Substitutions in a nanobody against RNA polymerase subunit sigma-70

A lone cysteine sits among the leucines and isoleucines of a largely helical site on the target, RNA polymerase subunit sigma-70 from Mycobacteriales. The binder is a nanobody (VHH). All structures and outcomes here are computed rather than measured, with binding predicted from a model's scoring of the interface.

Target sequence: MPHRDRVATQDERNAAMDRLPLPYSIALRLRTAGIPDNVIAECLGVAPEAVGTLLQLAEAKLAAQVHRDDGR

Starting nanobody: EVQLVESGGGLVQPGGSLTLSCAASGSIRYILSMAWYRQAPGKKRELVAEIKVRGVTNYMDSVKGRFTISRDNAKNSVYLQMNSLRAEDTAVYYCAADVFTRSGLLGRHWGQGTLVTVSS

Numbering is sequential along each chain and follows no antibody scheme. Initially, binder R29, Y30 and L32 in CDR1, K52 and V53 in CDR2, and F100 and L106 in CDR3 contact the target. Each mutant is made from, and compared with, the working design, meaning the best sequence so far.

1. R29D+F100L is predicted to weaken binding. In the working design, binder R29 lies against target R29 despite their like charges, and the F100 ring rests on target R29, L30 and A33. Aspartate could in principle pair with the target arginine, while leucine offers less surface than the ring. The mutant cannot be placed reliably, so neither effect is established.

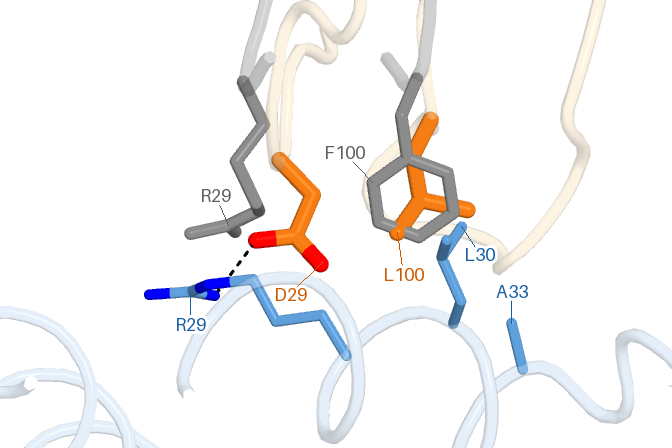
R29D+F100L beside target R29, L30 and A33, with old side chains in gray, new ones in orange and target residues in blue. Only one of the repeated predictions is pictured each time, with dashes for its possible hydrogen bonds; the text follows the consensus of the predictions, so the two can differ.

2. V53W+L106Y is inferior by the score. Binder V53 normally meets target I26, and binder L106 meets I35 in a target loop. Large aromatic rings may crowd these aliphatic contacts, but the mutant's pose is uncertain and the two substitutions cannot be separated.

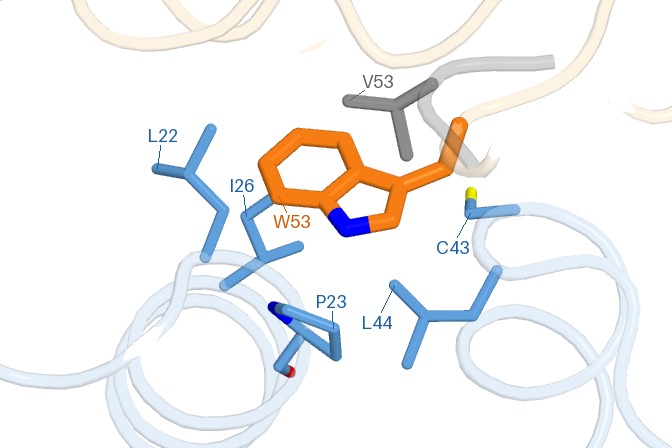
V53W laid onto the earlier pose, with target L22, P23, I26, C43 and L44.

3. L32Y is expected to hurt. This CDR1 leucine sits against target I26, L30 and C43, a nonpolar patch that plausibly has little room for a longer ring with a hydroxyl tip. No dependable pose is available to confirm this.

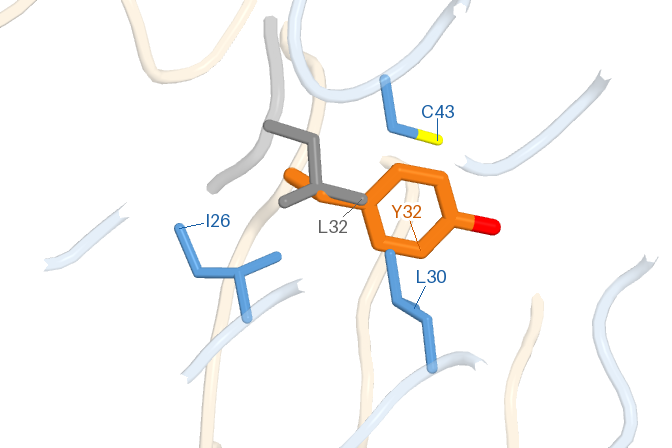
L32Y with target I26, L30 and C43.

4. For Y30M+L106I, the prediction is weaker binding. Binder Y30 covers target L22, I26 and R29 and hydrogen-bonds to that arginine, while L106 touches target I35. Methionine lacks both ring and hydroxyl, but the new contacts are unresolved and either substitution could be responsible.

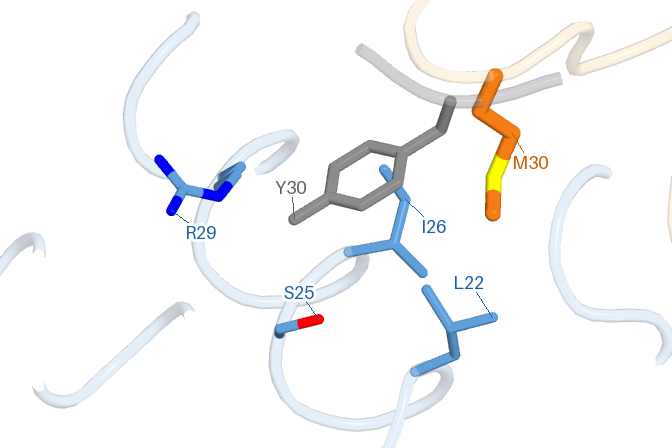
Y30M with target L22, S25, I26 and R29.

5. L106I alone is also inferior by the score. Isoleucine matches leucine in size and hydrophobicity but branches nearer the backbone. Although the mutant has no trustworthy pose, the result suggests that side-chain shape matters, either against target I35 or for the conformation of CDR3.

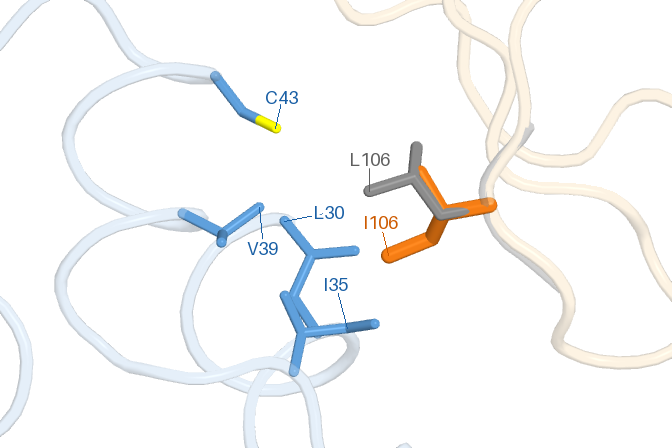
L106I laid onto the earlier pose, with target L30, I35, V39 and C43.

6. V53I is predicted to strengthen binding. The new CDR2 isoleucine keeps valine's contact with target I26 and also reaches target L22, although binder L32 loses touch with target L30. One extra carbon probably covers more of the nonpolar helix face without the bulk of tryptophan. V53I enters the working design.

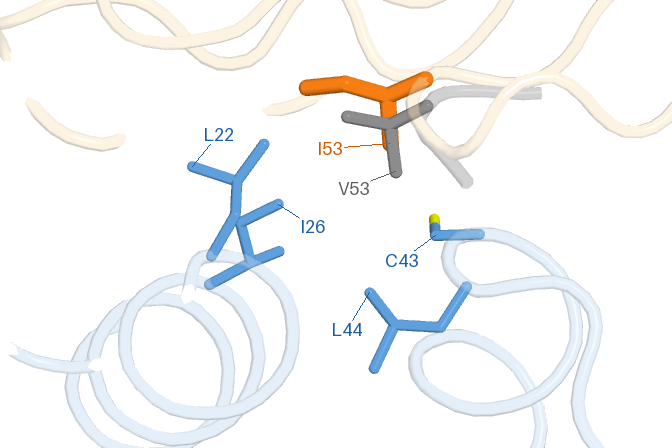
V53I with target L22, I26, C43 and L44.

7. F100R is expected to hurt. Phenylalanine's packing against target R29, L30 and A33 disappears, and the nanobody adopts a different pose, in which R100 hydrogen-bonds to the backbone of target E42. A positive side chain seems poorly suited to a mostly nonpolar spot bordered by an arginine.

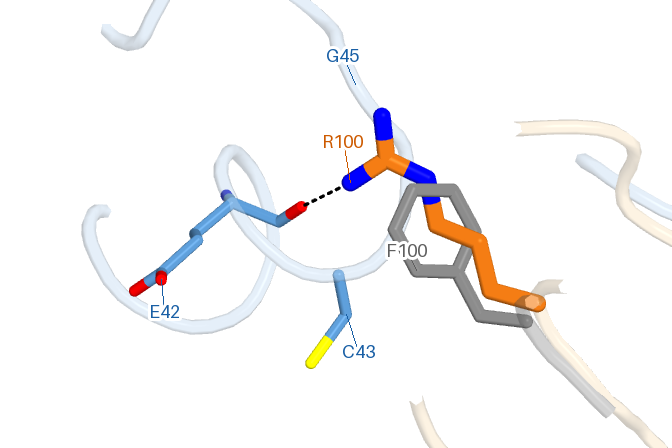
F100R with target E42, C43 and G45, the old binder laid onto the new pose.

8. R29N+L32N is far inferior by the score. Binder R29 had leaned on target R29, and L32 on target C43; where the two asparagines would lie is unclear. A polar amide in place of the leucine plausibly costs hydrophobic burial, though the substitution at binder position 29 may contribute too.

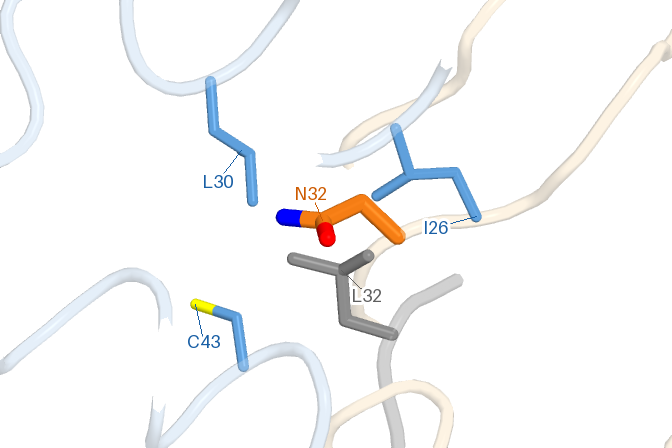
L32N with target I26, L30 and C43.

9. L106I, now in the presence of V53I, is predicted to weaken binding greatly. Leucine again starts out against target I35, and again the isoleucine mutant cannot be positioned with confidence. Losses in both backgrounds support a preference for leucine's shape.

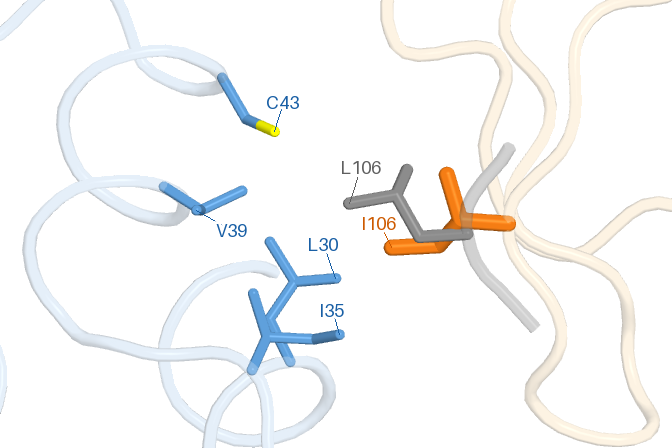
L106I in the V53I background, with target L30, I35, V39 and C43.

10. K52H+G104A is expected to hurt severely. In the working design, K52 only grazes target E42, and G104 in CDR3 only brushes target A33. These faint contacts do not explain so large a loss, and the mutant's placement is uncertain. Lysine's charge or glycine's backbone freedom may matter.

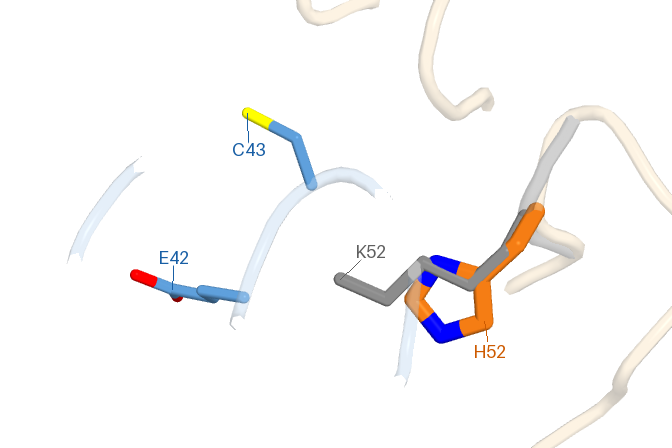
K52H laid onto the earlier pose, with target E42 and C43.

11. R54L is superior by the score. The CDR2 arginine had rested on target L44, whereas leucine bridges target P23 and L44. Binder L32 also regains its contact with target L30. A compact hydrophobic residue probably suits these nonpolar neighbors better than a long charged one. The working design now carries V53I+R54L.

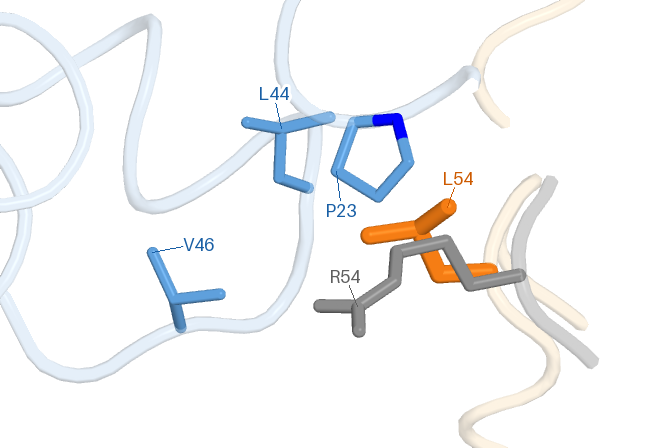
R54L with target P23, L44 and V46.

12. R29S+Y30H is predicted to weaken binding. Serine removes the close pairing of positive charges but makes no lasting contact of its own. Histidine still touches target I26, yet loses tyrosine's packing and hydrogen bond with target R29. Elsewhere, target I26 gains binder L32 as a partner and loses I53. The lost contacts apparently outweigh any relief of repulsion.

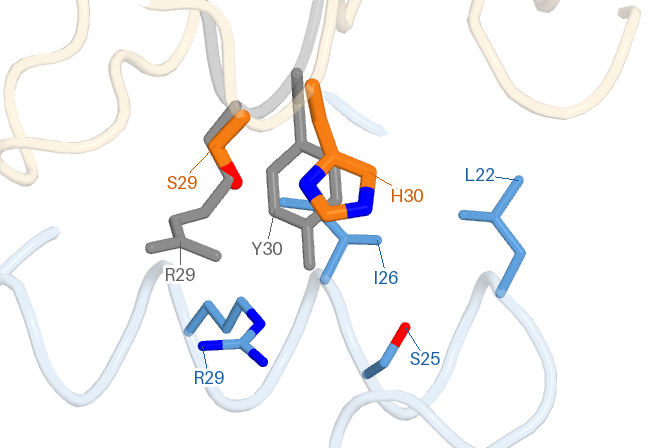
R29S+Y30H with target L22, S25, I26 and R29.

13. The L32V mutant is inferior by the score. Leucine spans target L30 and C43, while the shorter valine reaches only C43. Together with L32Y, this suggests that the position needs a nonpolar side chain of intermediate length.

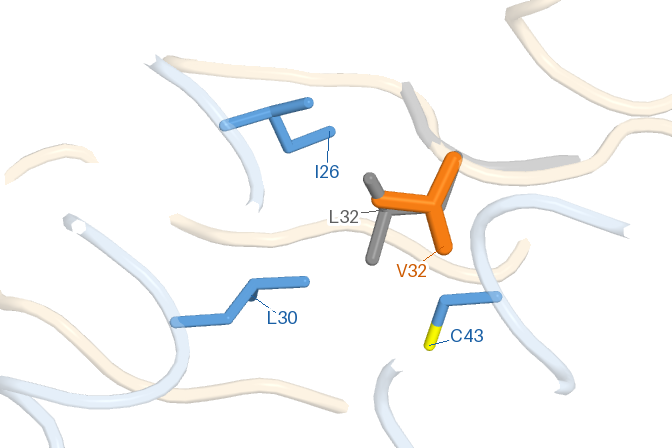
L32V with target I26, L30 and C43.

14. Much weaker binding is predicted for F100L+L106G. Of phenylalanine's partners, target R29, L30 and A33, leucine retains only L30. Glycine gives up the contact with target I35, which binder L105 takes over, evidently without making up the loss. Both substitutions strip hydrophobic surface from CDR3, and their separate shares are unknown.

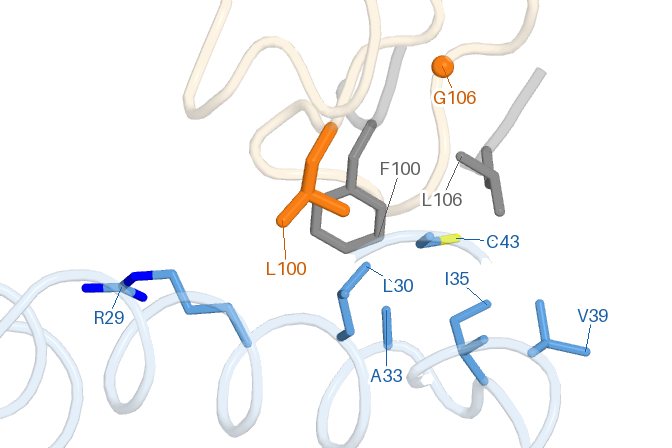
F100L+L106G with target R29, L30, A33, I35, V39 and C43.

15. F100Q is expected to hurt. Glutamine hydrogen-bonds to the backbone of target A33 and lies against I35, abandoning the ring's place on target R29 and L30. The pose shifts: binder Y30 leaves target I26 and gains L30 and A33, binder L32 gains target I35, and the two R29 residues separate. As with F100R, a new hydrogen bond seems a poor exchange for a ring that helps set the pose.

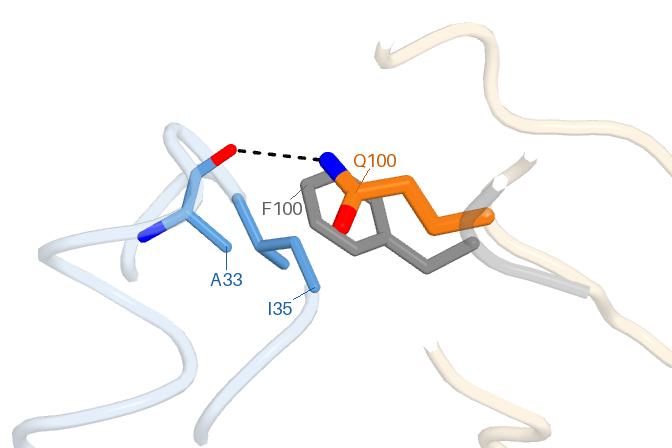
F100Q with target A33 and I35, the old binder laid onto the new pose.

16. L54M leaves predicted binding essentially unchanged. Methionine keeps the contact with target P23 and trades target L44 for L22. One nonpolar contact appears to stand in for another, and the working design retains L54.

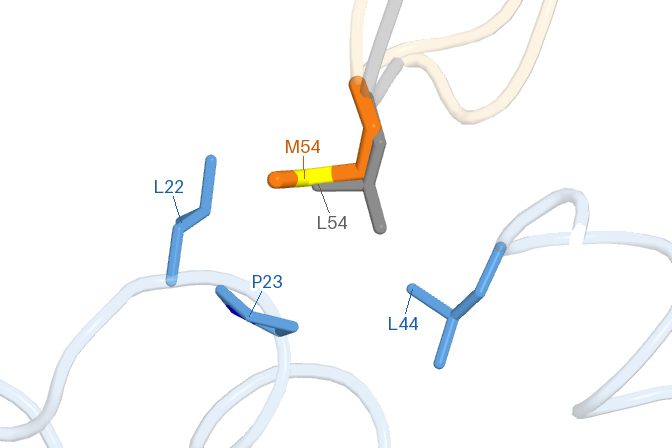
L54M with target L22, P23 and L44.

17. S33I+D98L is expected to help. Neither S33 in CDR1 nor D98 in CDR3 had a persistent target contact. Now I33 lightly touches target E42 and C43, L98 just reaches C43, and binder E50 comes near the like-charged target E42. Such marginal contacts do not fully explain the gain, which may reflect less polar surroundings for the cysteine or better-supported loops. Both substitutions are kept, and neither can be credited alone.

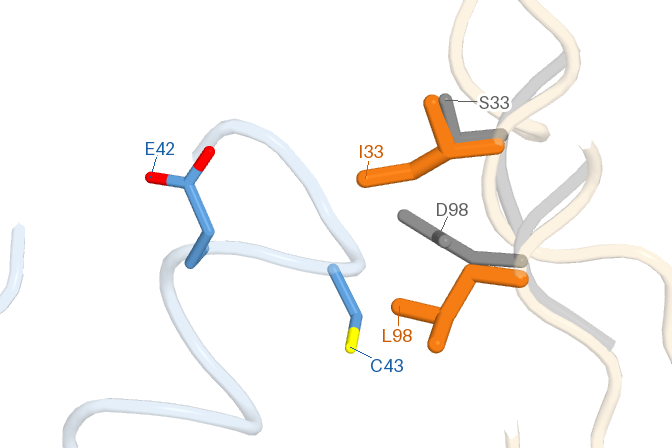
S33I+D98L with target E42 and C43.

The best design overall is S33I+V53I+R54L+D98L. It is far superior to the start by the score, and its interface is predicted with confidence.

Final nanobody: EVQLVESGGGLVQPGGSLTLSCAASGSIRYILIMAWYRQAPGKKRELVAEIKILGVTNYMDSVKGRFTISRDNAKNSVYLQMNSLRAEDTAVYYCAALVFTRSGLLGRHWGQGTLVTVSS

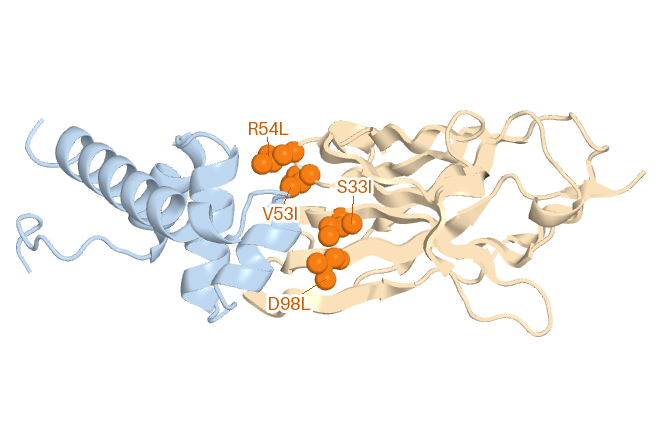
The final complex, with the target in pale blue, the binder in pale orange and side chains that differ from the start as orange spheres.

For this target, the predictions favor closely fitted hydrophobic side chains from all three CDRs. Binder F100 supplies an aromatic ring over target R29, L30 and A33, and L106 supplies a leucine against target I35. Binder L32 has the length to span target L30 and C43. In CDR2, isoleucine at 53 covers target L22 and I26, and either leucine or methionine at 54 serves beside target P23. The nonpolar binder pair I33 and L98 is favored near the cysteine.

Polar contacts accompany this packing in the final model. Binder Y30 lies on target I26 and R29 and hydrogen-bonds to the latter, while binder K52 forms a salt bridge with target E42 and a hydrogen bond to its backbone. Both look worth keeping, although neither is varied alone. Like charges persist between the two R29 residues and between binder E50 and target E42, and no mutant shows that removing them helps.

The predictions disfavor polar or charged replacements for F100, even those that gain a hydrogen bond, as well as valine or tyrosine at binder position 32 and isoleucine at 106. They also count against enlarging binder positions 53 and 106 together to aromatics, or shrinking 100 and 106 together. Added hydrophobic surface is expected to help where its length and branching fit the site.